Scientist: The target is transcription elongation factor GreAB from an unclassified Flavobacterium.

Target sequence: MKPIVKQTDYSIITNIIQSLPYYKKTKEVELMLEELKKAYIIPDDDIKADIIQMYSRFEVEDVDSKKTFTLSITPPEMADFKEKKISIFSPLAVGLFGYGKGMTVEWMLPGGFKKLYIKSVFLQQAVK

Starting nanobody, numbered sequentially along its chain: QVQLQESGGGLVQAGGSLRLSCAASERTIRIYNMGWFRQGPGKEREFAAAISSSGDSTYYADSVKGRFTISRDNDKNTVYLQMNSLKPDDTAVYYCAAVRGFVVDPDGRVSSSNYWGQGTQVTVSS

Co-folded model of the target and the binder:
Amino acid sequence: MKPIVKQTDYSIITNIIQSLPYYKKTKEVELMLEELKKAYIIPDDDIKADIIQMYSRFEVEDVDSKKTFTLSITPPEMADFKEKKISIFSPLAVGLFGYGKGMTVEWMLPGGFKKLYIKSVFLQQAVK
Amino acid sequence: QVQLQESGGGLVQAGGSLRLSCAASERTIRIYNMGWFRQGPGKEREFAAAISSSGDSTYYADSVKGRFTISRDNDKNTVYLQMNSLKPDDTAVYYCAAVRGFVVDPDGRVSSSNYWGQGTQVTVSS
């Protein structure tokens, strides 16, 4: 199964990565590139809101601990720990991006190998 | 694009030891968690051991804990599986993997997006 990524998100993420100096291309940045290479890239109008995208708000459950989190994915410069906004290049975002409601994603996080169940997803637009 | 090359398999008596090697690119070793999986005769492929891309964390299946050690050598871009106290039940084809993990869709179907080597045979005689 491949992640599903809309064209504009693909373009935004790859443009951000291309603008980074080499010393800022972390493991997570490189892993995001690899995920995008295998992703199914679709027109923006074809992607469903229940797929985790840029600016999605989503609820995820750690299957083993049963603990749940509600988070939003943002570009790096809009990340805000207090507001539960995680960077697209955070370890958690790299694992979940392009997957959606009802899926369980197994991913290696700093705390170890985790199984994460995606309970809900809404698309939120950036507030300007 | 990800190419993994295992070596070091062979025939060994029960109680013996083998060390498997997995060669990969510098980039693969740097960004992926690496693992060893095995497939015994008539069985499905199962997890054996994994090491984080940082090298700080290792993980083992219960069946191999205490007997197998996964390690990495960044200068040689190689991941090792040291297998001690081998049992006939350890007989399998051992696969190196660049680990992504599993995705389970809403219908319960499991898929893996790991990158796999060709495998190396380990045979443990009684």

All structures and outcomes here are computed predictions, not measurements.

The first trial is S53N in CDR2, where the binder's Ser53 hydrogen-bonds to the target's Lys27. How does it fare?

Colleague: It is disfavored by the calculation. The variant has no reliable placement on the target, so its contacts are unknown. Asparagine can also hydrogen-bond, but may be too long for this spot.

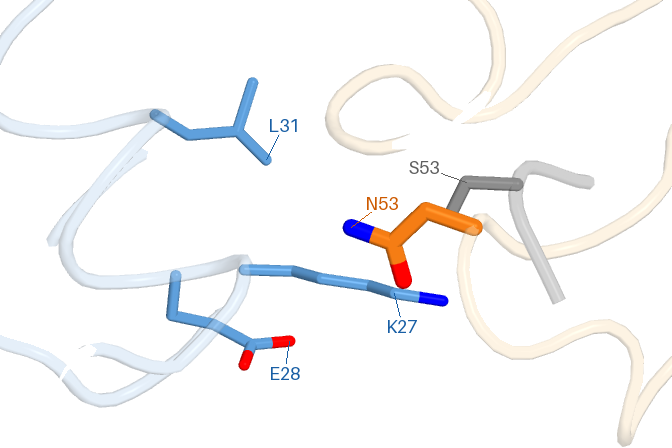
S53N beside target Lys27, Glu28 and Leu31, with the old side chain gray, the new one orange and target residues blue. Only one of the repeated predictions is pictured each time, with dashes for its possible hydrogen bonds; the text follows the consensus of the predictions, so the two can differ.

Scientist: What about R27H with F102N? The binder's Arg27, in CDR1, forms salt bridges with target Glu30 and Glu34. Its Phe102, in CDR3, rests against target Glu106 and bonds to it through the backbone.

Colleague: The pair is disfavored, and no dependable complex emerges. A mostly neutral histidine would probably give up the salt bridges, but either mutation could be responsible.

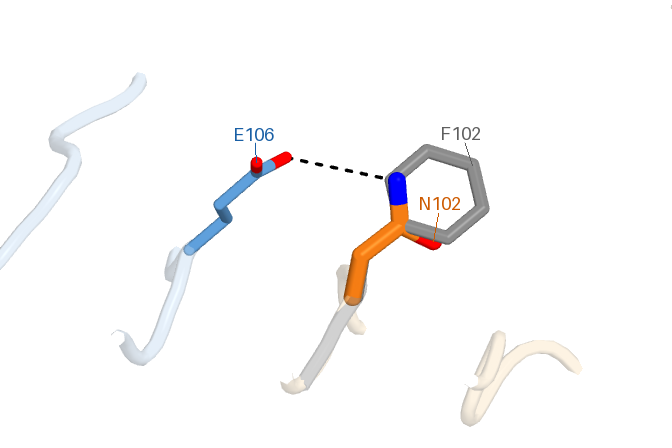
The F102N mutation beside target Glu106.

Scientist: And F102K alone, replacing the ring that lies against target Glu106?

Colleague: The calculation disfavors it too, leaving the binding geometry uncertain. Lysine beside glutamate looks attractive, but an exposed charge pair may not repay the loss of the ring's contact.

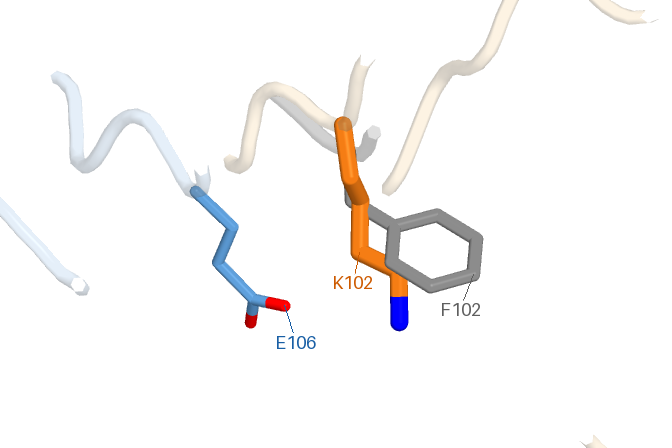
The F102K mutation beside target Glu106.

Scientist: In CDR3, Ser111 hydrogen-bonds to the backbone of target Met1. What does S111A do?

Colleague: It is disfavored, so the starting sequence remains the working design. There is no trustworthy structure to inspect, but alanine lacks the hydroxyl, which suggests that this hydrogen bond matters.

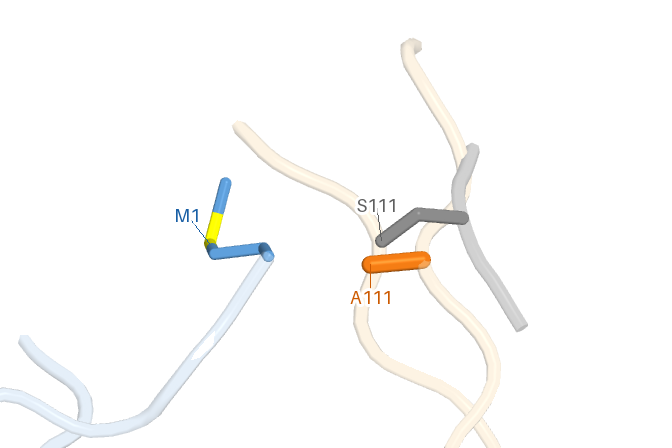
The S111A mutation near target Met1.

Scientist: Next is V99I, at a CDR3 valine that touches target Phe113.

Colleague: That is strongly favored, and V99I enters the working design. The binder's Ile99 still touches target Phe113, while its Asp105 loses contact with target Met1. The extra carbon may fill the space against the aromatic ring more snugly, though the contacts alone don't explain so large a gain.

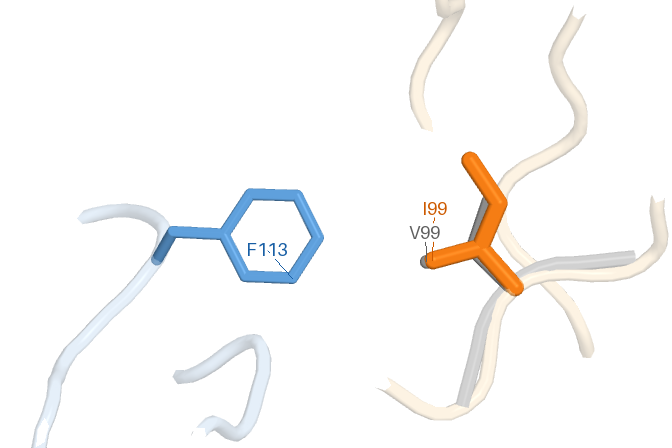
The V99I mutation beside target Phe113.

Scientist: On that background, how does F102T do, with threonine replacing the ring against target Glu106?

Colleague: It comes out disfavored. Thr102 keeps the backbone-to-backbone hydrogen bond with target Glu106 but no longer nestles against it. The binder's Asp105 regains target Met1, but its Ile31, Tyr32 and Arg100 lose packing against target Leu31, Glu34 and Glu35, respectively. The smaller residue may let the binder shift along that target helix.

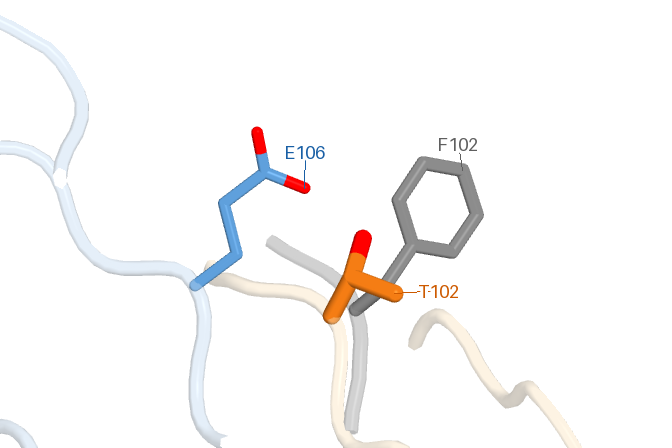
The F102T mutation beside target Glu106.

Scientist: The binder's Ile31, in CDR1, lies against target Lys27, Glu30 and Leu31. What happens with I31D?

Colleague: The calculation strongly disfavors it and cannot place the binder with confidence. Aspartate would put a negative charge beside a glutamate and a leucine, probably trading hydrophobic contact for repulsion.

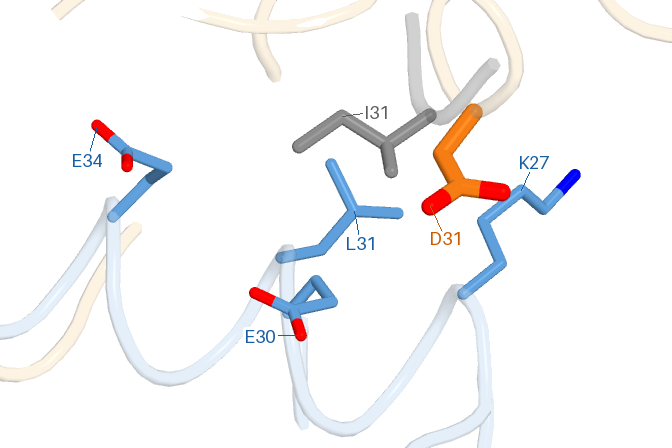
I31D laid onto the earlier design's pose, with target Lys27, Glu30, Leu31 and Glu34.

Scientist: Now take I99G with R100N in CDR3. Ile99 touches target Phe113. Arg100 forms a salt bridge with target Glu35, leans on target Trp107 and hydrogen-bonds to the target backbone at Gly95 and Glu106, though it sits near the target's positive Lys38.

Colleague: Together they are heavily disfavored, with no reliable bound arrangement. Glycine removes a hydrophobic side chain and likely loosens the loop, while asparagine lacks arginine's charge and reach. This trial can't separate those costs.

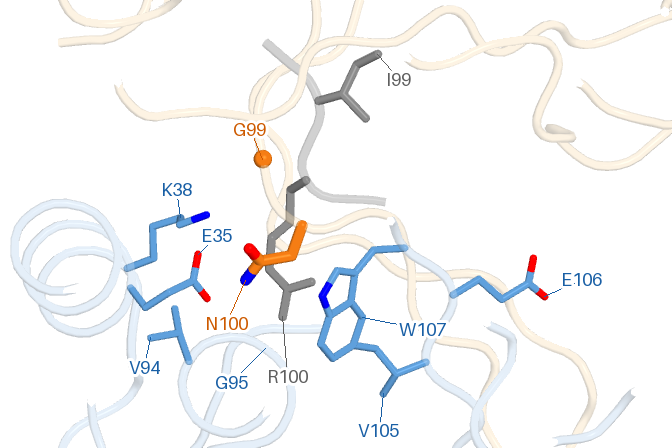
I99G and R100N with target residues including Glu35, Lys38, Gly95, Glu106 and Trp107.

Scientist: How about G101P with S113N, also in CDR3? Gly101 only grazes target Glu106, and Ser113 hydrogen-bonds to the backbone of target Met1.

Colleague: This pair is strongly favored, and both join the working design. Pro101 settles against target Glu35, Gly95, Tyr99 and Trp107, and Asn113 keeps the bond to target Met1. The binder's Phe47 and Tyr59 gain contact with target Phe113 and Gly112, respectively. Its Arg100 gives up its bonds to the target backbone and shifts its packing from target Glu35 to Lys38, keeping the salt bridge. Proline plausibly fills a partly aromatic hollow and stiffens the loop, but neither mutation appears alone, so the credit can't be assigned.

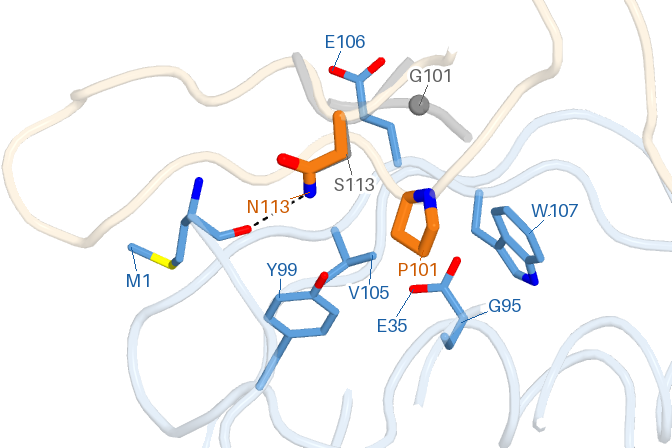
G101P and S113N with target residues including Met1, Glu35, Gly95, Tyr99 and Trp107.

Scientist: R100P puts a proline next door, replacing the arginine that pairs with target Glu35 and lies along target Lys38. What is the result?

Colleague: It is disfavored by a wide margin, and the complex is too uncertain to read. Proline can't form the salt bridge and may distort the loop. Both trials that remove Arg100 fare badly, consistent with a need for its charge and length.

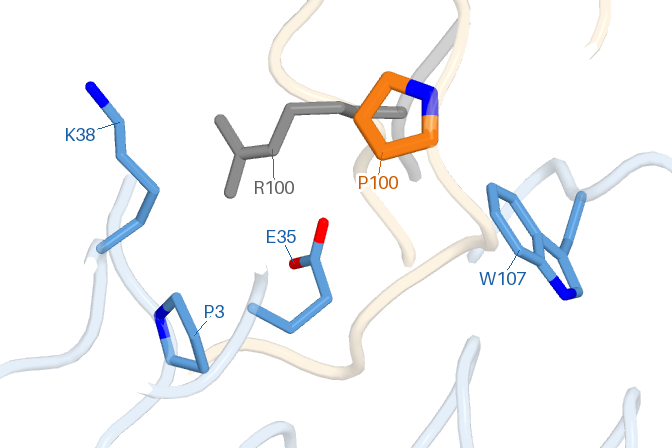
R100P laid onto the earlier design's pose, with target Pro3, Glu35, Lys38 and Trp107.

Scientist: What of S53Y? In the working design, Ser53 both touches and hydrogen-bonds to target Lys27.

Colleague: The calculation disfavors it. Tyr53 still touches target Lys27 but without the hydrogen bond, and the binder's Ile31 loses target Leu31. Taken with S53N, this suggests the site suits a small polar side chain.

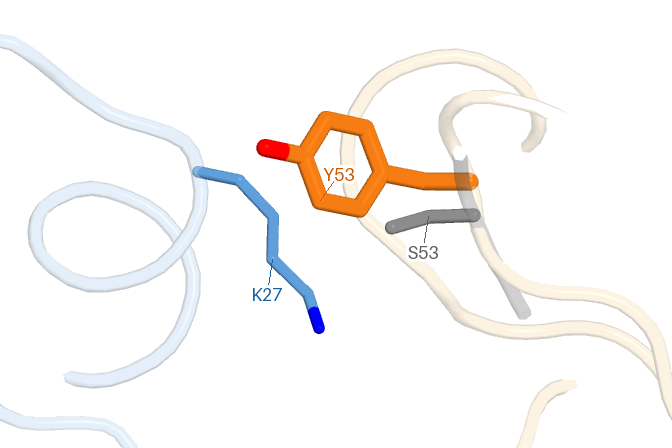
The S53Y mutation beside target Lys27.

Scientist: And I31Y, where the binder's isoleucine now contacts target Glu30 and Leu31?

Colleague: That is also disfavored. Tyr31 touches target Lys27 and Glu30 but not Leu31, and the binder's Arg27 loses its salt bridges to target Glu30 and Glu34. The ring may be too bulky for CDR1 to sit closely on the helix.

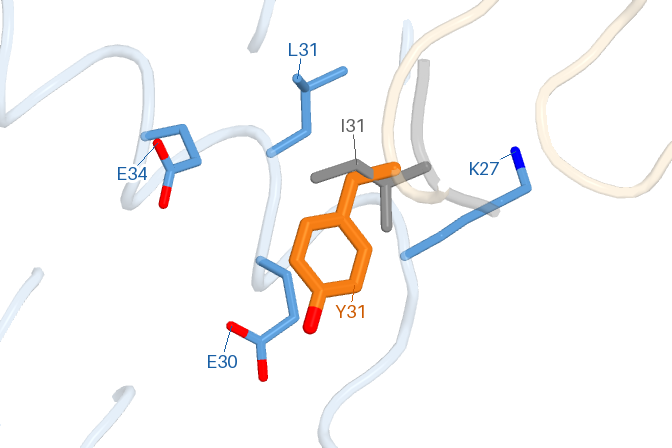
I31Y with target Lys27, Glu30, Leu31 and Glu34.

Scientist: F102T comes up again, now alongside Pro101 and Asn113. Phe102 still rests on target Glu106 and pairs with its backbone. How does it go?

Colleague: This time it is favored, and it joins the working design. Thr102 keeps both the backbone bond and the packing with target Glu106, and the binder's Arg100 no longer holds its charge close to target Lys38. Perhaps a loop braced by proline no longer needs the ring, and threonine suits the extended backbone. The same mutation can have opposite effects as its neighbors change.

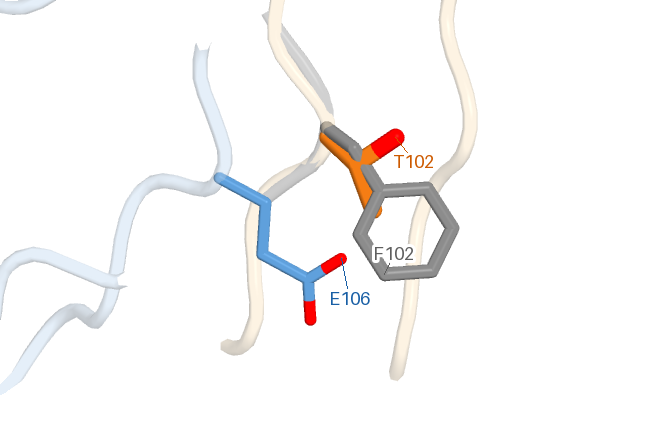
The F102T mutation with target Glu106.

Scientist: Consider N33S with S54T. Asn33, in CDR1, contacts target Met108, while Ser54, in CDR2, just brushes target Lys27.

Colleague: The combination is disfavored. Ser33 still reaches target Met108, and Thr54 makes no consistent contact. The binder's Asn113 gains a hydrogen bond to target Tyr99, but its Arg27 lets go of target Glu30 and Glu34. That loss may be the cost, though which mutation causes it is unclear.

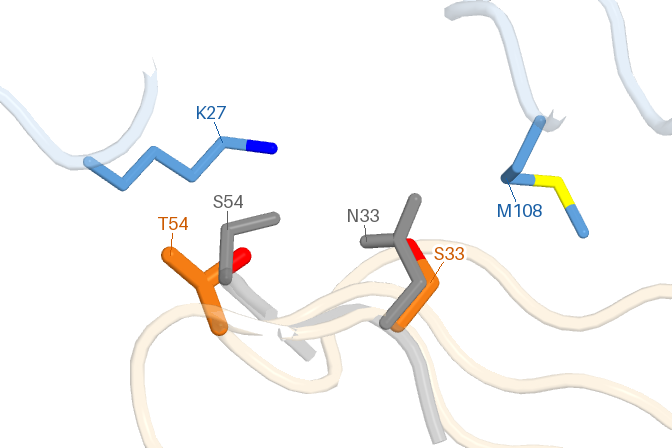
N33S and S54T with target Lys27 and Met108.

Scientist: What does I31K do, putting lysine where isoleucine meets target Glu30 and Leu31?

Colleague: The calculation disfavors it sharply. Lys31 forms a salt bridge with target Glu34 and touches target Lys27 and Glu30, but not Leu31. The binder's Arg27 loses its bridge to target Glu30 and its packing on Glu34, and its Pro101 loses target Tyr99. The new charge probably competes with Arg27 while sacrificing hydrophobic contact.

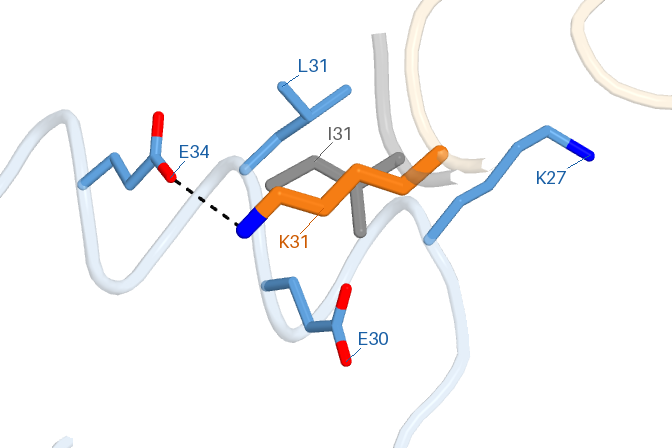
I31K with target Lys27, Glu30, Leu31 and Glu34.

Scientist: Which design is best overall?

Colleague: The one carrying V99I, G101P, F102T and S113N. It is strongly favored over the start, and its interface is predicted with confidence.

Final sequence: QVQLQESGGGLVQAGGSLRLSCAASERTIRIYNMGWFRQGPGKEREFAAAISSSGDSTYYADSVKGRFTISRDNDKNTVYLQMNSLKPDDTAVYYCAAIRPTVVDPDGRVSSNNYWGQGTQVTVSS

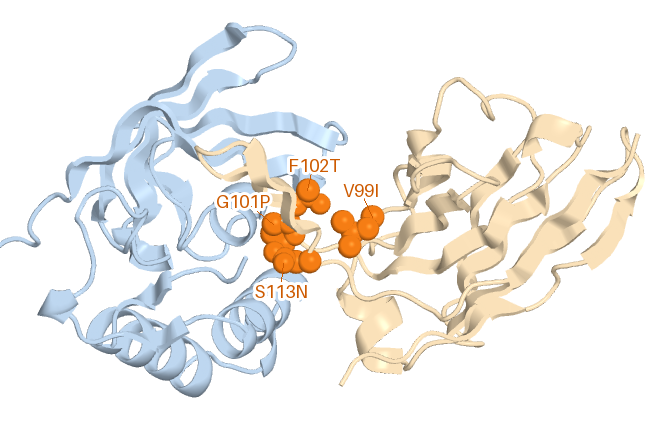
The whole final complex, with the target pale blue, the binder pale orange and side chains that differ from the start as orange spheres.

Scientist: So what does this target want from a binder?

Colleague: The predictions favor a closely fitted CDR3: hydrophobic isoleucine at 99 against target Phe113, a long positive arginine at 100 for target Glu35, and proline at 101 against target Tyr99 and Trp107. Binder residues 102 and 104 pair their backbones with the target strand at Glu106 and Thr104, while polar side chains at binder 111 and 113 bond to the backbone of target Met1. Threonine at 102 is favored only once Pro101 and Asn113 are present.

In CDR1, they favor arginine at 27 for target Glu30 and Glu34, and a medium-sized aliphatic residue at 31 for target Leu31. They argue against charge or bulk at binder 31, larger residues at 53, losing the hydroxyl at 111, and replacing Arg100, and against adding a salt bridge at the expense of the contacts around it.